# Tuning a nanobody against S-adenosylmethionine decarboxylase

The target was the S-adenosylmethionine decarboxylase proenzyme from Weeksellaceae, the precursor of an enzyme in polyamine synthesis. The site was a mostly helical surface where hydrophobic side chains lay among charged ones.

Target sequence: MNPLSSKGLHILLTLETESEDLLLDSKGFLMFTEEILKTREVEIVGVTNHIFENNSFTSAVILKESHLCIHTWPEFKQLTFDVFLCNYTQDNTEKVEQIADEVVQYFKANTIQKHKIYR

The binder was a 120-residue nanobody, with three variable loops (CDR1 to CDR3) on a supporting framework.

Starting sequence: EVQLVESGGGLVQPGRSLTLSCAASGFTVSDYVMGWYRQAPGKQRELVAAIGKNFTVYIDSVRGRFTISRDNAKNSIYLQMNSLRPEDTALYYCARPDYDEYGTYSTEYWGQGTQVTVSS

This is the structural model for those sequences.
């Protein structure tokens, strides 16, 4: 098998939302993440999650072909999110874009910043 | 104790619609992620759609044609299947994936399945 590339699309988001309850619900976010990754055949190989005293959370989800991460800031009604899939065995560019769009939709968010980096 | 009973399958012509129903007992559907899966002849079972407290998700091949919904009063979920195609032919299952206290998948419960056949 010949790999296509070690590079891939990395999308980084800063989002703002009025759905404050979602910023405090790490379990809900991880269940959502499992389901959207299932629809795209993206395999989770590890998860690390931390819940702060105010119930904000940060999660790192290790994927077979890279990762995604989130950090919520309920005091600002904001979150940061990033998703990166390498193009080692296949072109994952569309999946990265779709996953980012699903996260925006999940939080009912306005996008404050969006960066697309091919790395 | 957990039971999931699917109904509403049948033989239909391409382009027509069907509504699948899944009646749940032993738990409250609004407290869980619920999903519709399908298994076509000779293929593995695949997720079609899922519904959680604050989300719905679909595979690309059914997006815009199928709609998952929940009726809390009837403790049931539904799959509205419009513009059916022959490739939608499959045994359709209702499922409840279980997640542990951290939101990580642990196991699931399945119904018996209802057959959908789309043919001329």
């Amino acid at each position: 098998m010949n790999p296509l590339s070690s590079k891939g699309l990395h999308i980084l988001l800063t989002l703002e939302t009025e759905s404050e309850d979602l910023l405090l619900d790490s379990k809900g976010f991880l269940m959502f993440t499992e389901e959207i990754l299932k629809t795209r055949e993206v395999e989770i190989v590890g998860v690390t999650n931390h819940i702060f005293e105010n119930n904000s959370f940060t999660s790192a989800v290790i994927l077979k072909e890279s990762h995604l991460c989130i950090h919520t800031w309920p005091e600002f009604k904001q979150l940061t999110f990033d998703v990166f899939l390498c193009n080692y065995t296949q072109d994952n560019t569309e999946k990265v874009e779709q996953i980012a769009d699903e996260v925006v939709q999940y939080f009912k968010a306005n996008t404050i910043q969006k960066h697309k980096i091919y790395r | 104790e957990v039971q999931l009973v699917e109904s509403g399958g049948g033989l239909v012509q391409p382009g027509r619609s069907l509504t699948l129903s899944c009646a749940a007992s032993g738990f409250t559907v609004s407290d869980y992620v619920m999903g519709w899966y399908r298994q076509a002849p000779g293929k593995q079972r695949e997720l079609v759609a899922a519904i959680g407290k604050n989300f719905t998700v679909y595979i690309d091949s059914v997006r815009g044609r199928f709609t998952i919904s929940r009726d809390n009063a009837k403790n049931s979920i539904y799959l509205q299947m419009n513009s059916l195609r022959p490739e939608d032919t499959a045994l359709y299952y209702c499922a409840r994936p279980d997640y542990d206290e951290y939101g990580t998948y642990s196991t699931e419960y399945w119904g018996q399945g209802t057959q959908v056949t789309v043919s001329s």

In each round, a script made one or more swaps in the best binder so far, called the reference. Every structure here was computed, and every binding outcome was inferred from those structures, with nothing measured.

Round 1. The short version for Y to M at position 105: likely better binding. This CDR3 tyrosine had rested against target E34, while the flexible methionine reached both E34 and K38. Binder E108 also gained a salt bridge to target K38, and binder V57 met target F32, so the benefit may have been partly indirect. This design became the reference.

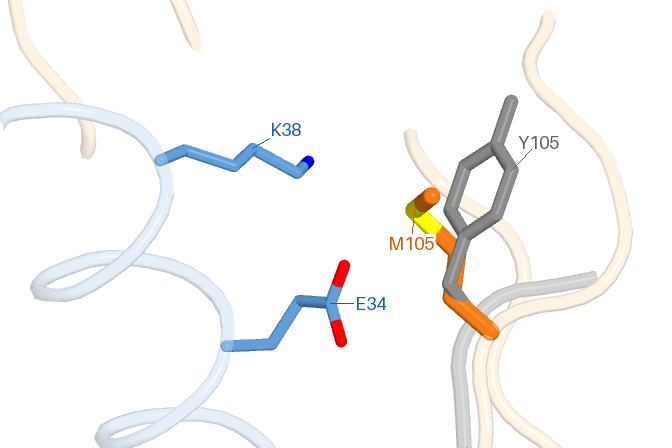
Y to M at position 105 beside target E34 and K38, with the old side chain gray, the new one orange and target residues blue. Here and below, any dashes link polar atoms that lie close in one sampled model; the text counts only contacts that most of the models share.

Round 2. Predicted binding improved with I to L at position 59, in CDR2. Leucine only grazed target T39, where isoleucine had packed. However, neighboring binder D60 gained a salt bridge to target R40 and lost a close approach to the like-charged target E94, while binder L47 met target E35. Better charge pairing nearby may explain the gain, and the swap was kept.

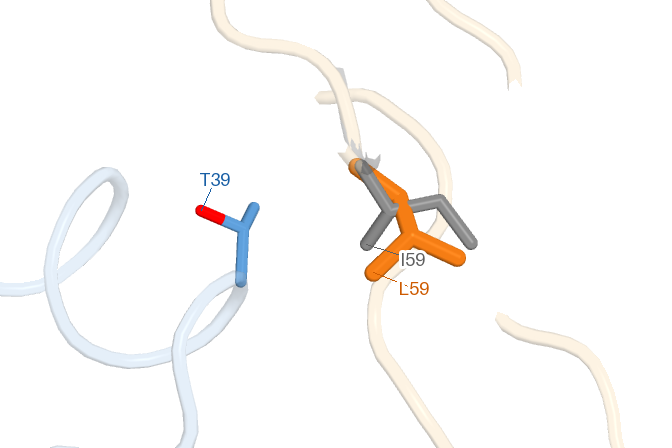
I to L at position 59, with target T39.

Round 3. The complex bearing V to M at position 57 was likely far looser than with the reference. This CDR2 valine had nestled against target F32, E35 and I36, and the variant could not be placed reliably on the target. The spot may have suited a compact, branched side chain and lacked room for a longer one. Valine stayed.

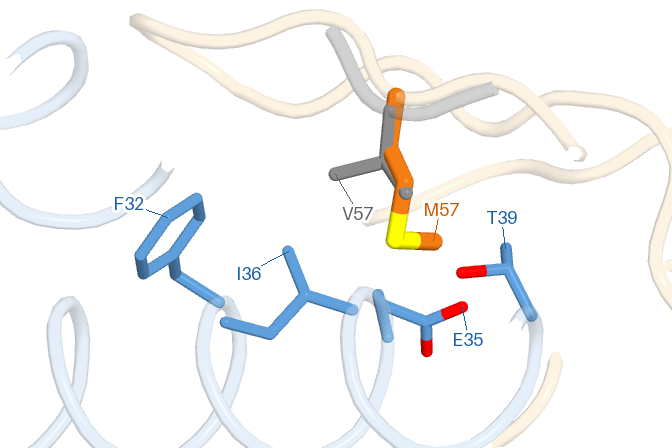
V to M at position 57, with the variant laid onto the earlier pose beside target F32, E35, I36 and T39.

Round 4. With P to K at position 97 introduced, predicted affinity held steady. Proline in CDR3 had skimmed target E35 and K38, whereas lysine lay against E35 and formed a salt bridge with it. Meanwhile, target K38 lost its hydrogen bond to binder Y37 and its salt bridge to binder E108. Gains and losses plausibly canceled, and the reference stood.

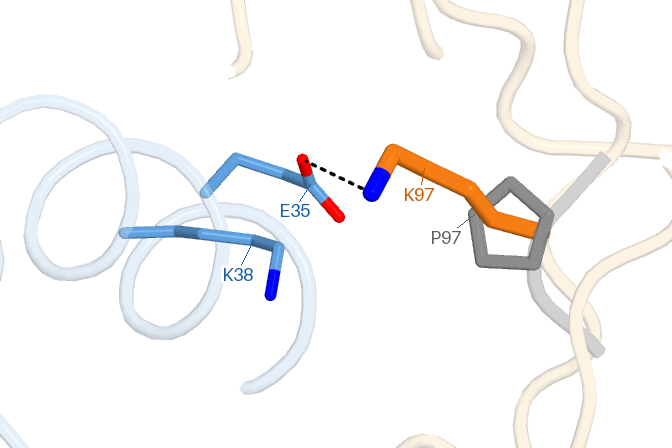
P to K at position 97, with target E35 and K38.

Round 5. Introduced into the reference, T to V at position 104 produced no net change in predicted binding. Valine gave this CDR3 position a hydrophobic contact with target V47, where threonine had no steady partner. A backbone hydrogen bond between binder D100 and target K27 disappeared, perhaps offsetting it. The swap was dropped.

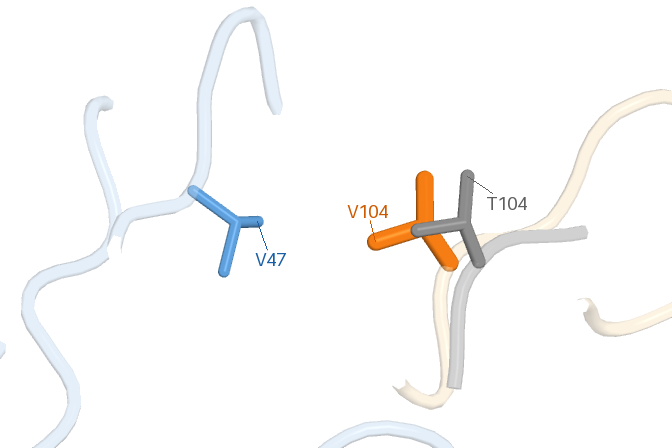
T to V at position 104, with target V47.

Round 6. The entry combining N to H at position 54, Y to W at 99, E to I at 101 and G to L at 103 was predicted to be strongly unfavorable for binding. Binder N54 had contacted target L22, and binder Y99 had lain against target M31 and E34 while hydrogen bonding to E35. The other two had made only glancing contacts. No trustworthy pose emerged, and the set was discarded. Added bulk may have crowded the interface, but no single swap could be blamed.

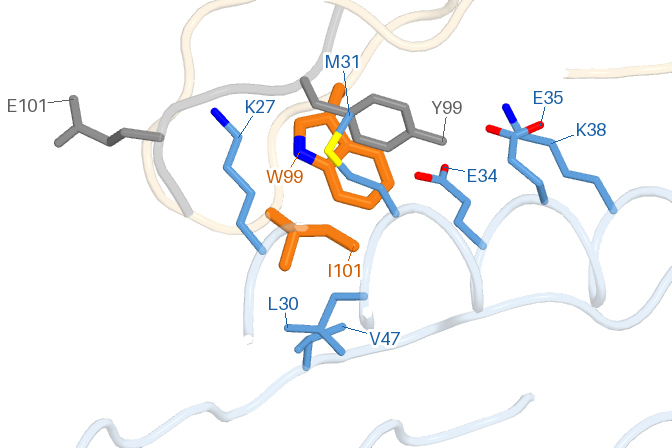
Y to W at position 99 and E to I at position 101, with target K27, L30, M31, E34, E35, K38 and V47.

Round 7. The short version for F to I at position 55: likely much worse binding. The CDR2 phenylalanine had spanned target M31, F32, E35 and Y106, a largely hydrophobic patch. With isoleucine, the binder's placement became uncertain, suggesting that the patch needed the breadth of a ring as well as hydrophobicity. Phenylalanine stayed.

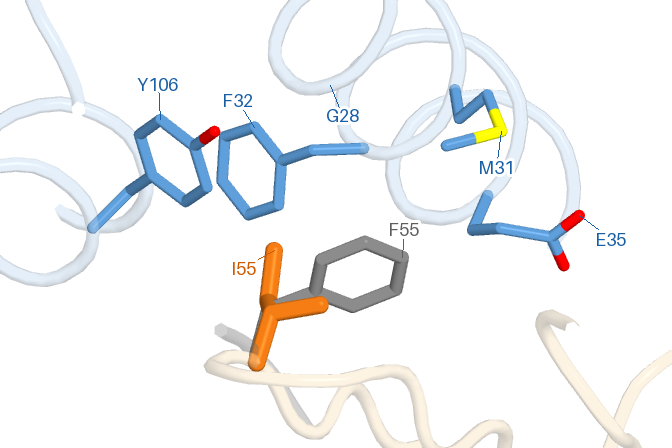
F to I at position 55, with the variant laid onto the earlier pose beside target G28, M31, F32, E35 and Y106.

Round 8. Predicted binding was severely impaired by G to Q at position 103. The CDR3 glycine had brushed target K27, L30 and M31. Glutamine found no lasting partner, and the backbone hydrogen bond between binder D100 and target K27 was lost. A long polar side chain may have fitted poorly beside this partly hydrophobic surface, and it was not kept.

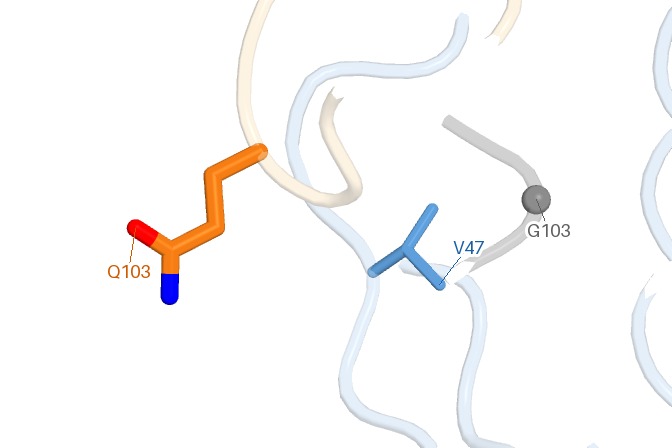
G to Q at position 103, with the old binder laid onto the new pose and target V47 drawn.

Round 9. The complex bearing T to L at position 56, P to K at 97, Y to D at 102 and M to Y at 105 was likely tighter than with the reference. Binder K97 formed a salt bridge with target E35, though it sat near the positive target K38. Position 56 had no steady contact before or after, position 102 remained peripheral, and the restored Y105 traded packing against target K38 for a light touch on E34. Elsewhere, binder Y99 gained a hydrogen bond to the backbone of target M31, and binder T104 met target V47. Since lysine alone had been neutral, the gain apparently needed something else in the set. All four swaps entered the reference.

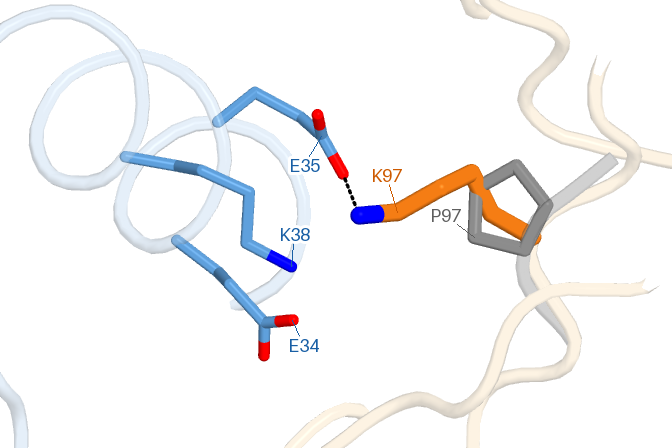
P to K at position 97, with target E34, E35 and K38.

Round 10. With D to N at position 100 introduced, predicted affinity stayed about level. Both side chains only grazed target K27, so the negative charge at this CDR3 position probably contributed little. The reference was unchanged.

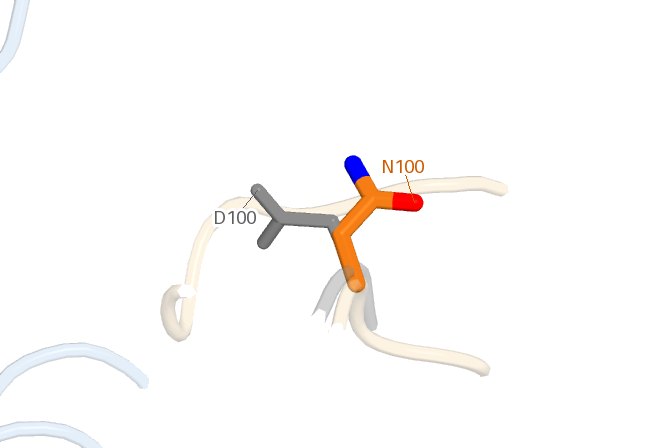
D to N at position 100, with no target residue close enough to draw.

Round 11. Introduced into the reference, G to V at position 103 left predicted binding about the same. Valine turned faint contacts with target K27, L30 and M31 into firmer packing. In exchange, binder Y99 lost its hydrogen bond to the target M31 backbone, and binder V33 lost its packing against target E35. The position could evidently hold a small hydrophobic side chain in this reference, but glycine was retained.

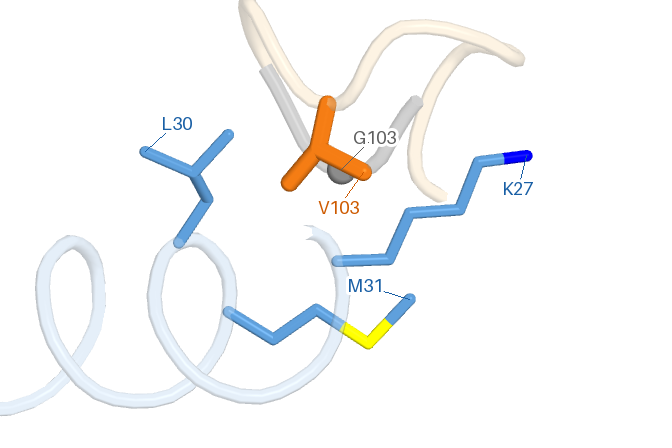
G to V at position 103, with target K27, L30 and M31.

Round 12. For L to T at position 56, L to I at 59, K to A at 97 and D to T at 102, the predicted effect on binding was strongly unfavorable. Alanine could not keep the salt bridge to target E35. Position 56 still lacked a partner, position 59 still met target T39, and position 102 lost only faint contacts. The missing bridge was a plausible cause, though it was not isolated. The set was rejected.

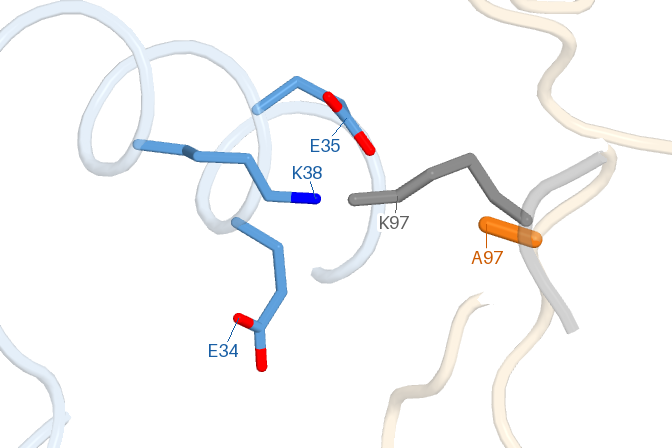
K to A at position 97, with target E34, E35 and K38.

Round 13. The short version for S to E at position 30, L to I at 59, T to V at 104 and Y to T at 105: likely worse binding. Position 30, in CDR1, stayed out of steady contact, and position 59 kept target T39. Binder V104 touched target V47 more lightly than threonine had, while binder T105 gained hydrogen bonds to target E34. Binder V33 and Y37 lost packing against target E35 and K38, respectively. The new bonds apparently did not cover the losses, and the reference stood.

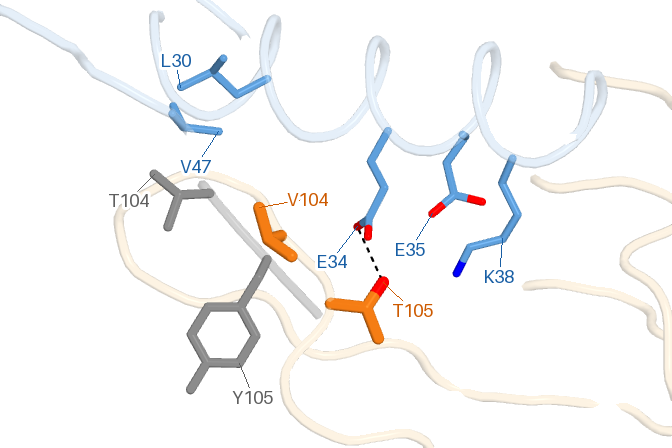
T to V at position 104 and Y to T at position 105, with target L30, E34, E35, K38 and V47.

Round 14. Under L to I at position 59, K to L at 97, D to F at 102 and T to V at 104, predicted binding was greatly impaired. Three positions kept similar contacts, but leucine at 97 gave up the salt bridge to target E35. As in round 12, this suggested that the reference relied on lysine there, although both sets also changed positions 59 and 102. None of the swaps was kept.

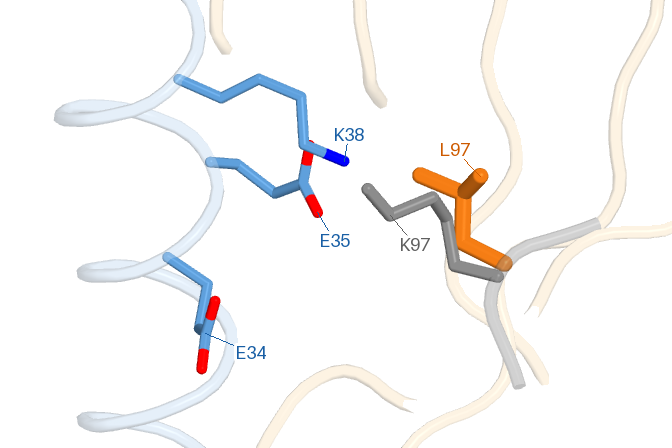
K to L at position 97, with target E34, E35 and K38.

Round 15. The complex bearing Y to V at position 99 was likely far looser than with the reference. This CDR3 tyrosine had covered target M31 and E34 and hydrogen bonded to E35 and the M31 backbone. Valine, with neither ring nor hydroxyl, presumably could not do either job. The variant had no dependable pose and was dropped.

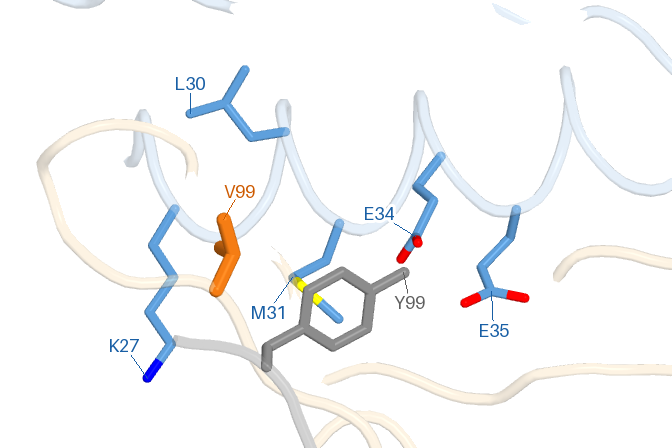
Y to V at position 99, with target K27, L30, M31, E34 and E35.

Round 16. With L to F at position 59 introduced, predicted affinity fell. Phenylalanine still leaned on target T39, but framework packing was lost between binder Y37 and target K38, and between binder L47 and target E35. The larger ring may have shifted the fit, and leucine stayed.

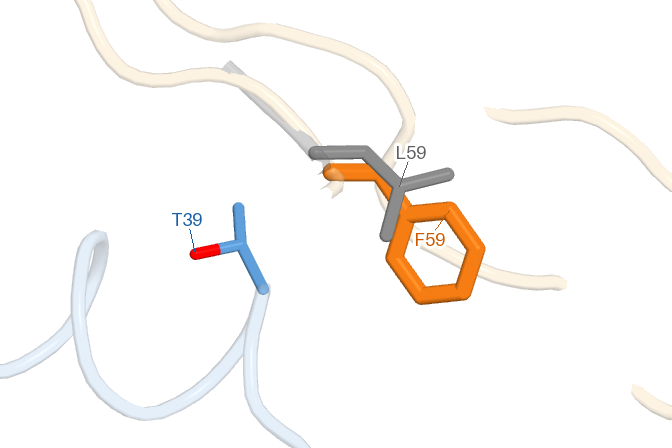
L to F at position 59, with target T39.

Round 17. Introduced into the reference, D to G at position 100 produced no net change in predicted binding. Contact with target K27 remained faint. Binder G103 gained a backbone hydrogen bond with target M31, while binder V33 and Y37 lost some packing. As in round 10, this side chain seemed to matter little, and the swap was not adopted.

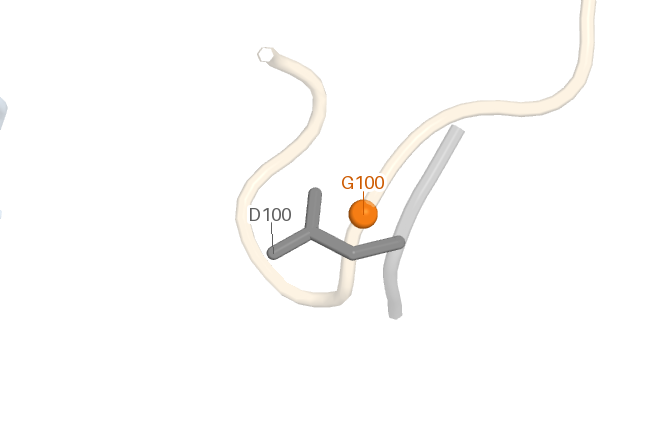
D to G at position 100, with no target residue near enough to show.

The best design overall came from round 9 and was predicted to bind far better than the start, with a confidently modeled interface. It carried T to L at position 56, I to L at 59, P to K at 97 and Y to D at 102. Position 105 had returned to tyrosine.

Final sequence: EVQLVESGGGLVQPGRSLTLSCAASGFTVSDYVMGWYRQAPGKQRELVAAIGKNFLVYLDSVRGRFTISRDNAKNSIYLQMNSLRPEDTALYYCARKDYDEDGTYSTEYWGQGTQVTVSS

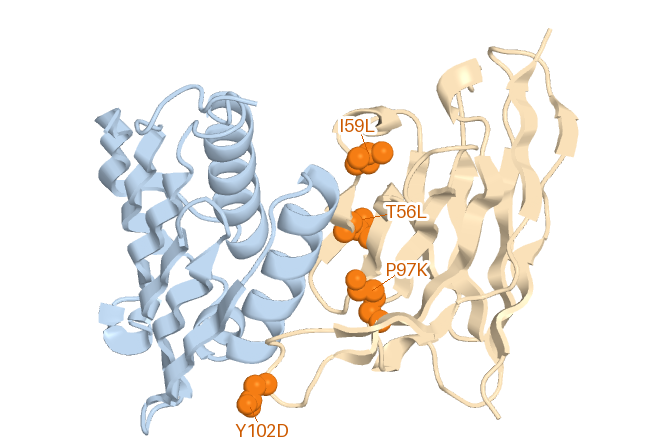
The whole final complex, with the target pale blue, the binder pale orange and side chains that differ from the start as orange spheres.

The predictions favored a binder that covered the target helix from M31 to T39 with closely fitted side chains. Binder F55 supplied a broad ring, V57 a compact hydrophobic group, and Y99 a ring with a hydrogen-bonding tip. At position 59, leucine did better than isoleucine or phenylalanine. Around this core, binder D60, R63, K97 and E108 paired with target R40, E102, E35 and K38, respectively, although lysine at 97 brought no gain alone. Binder position 100 was tolerant, and valine at 103 or 104 was neutral as a single swap. The predictions argued against lengthening position 57, replacing the rings at 55 or 99 with smaller branched side chains, placing glutamine at 103 and, less certainly, removing the positive charge at 97 from the final design.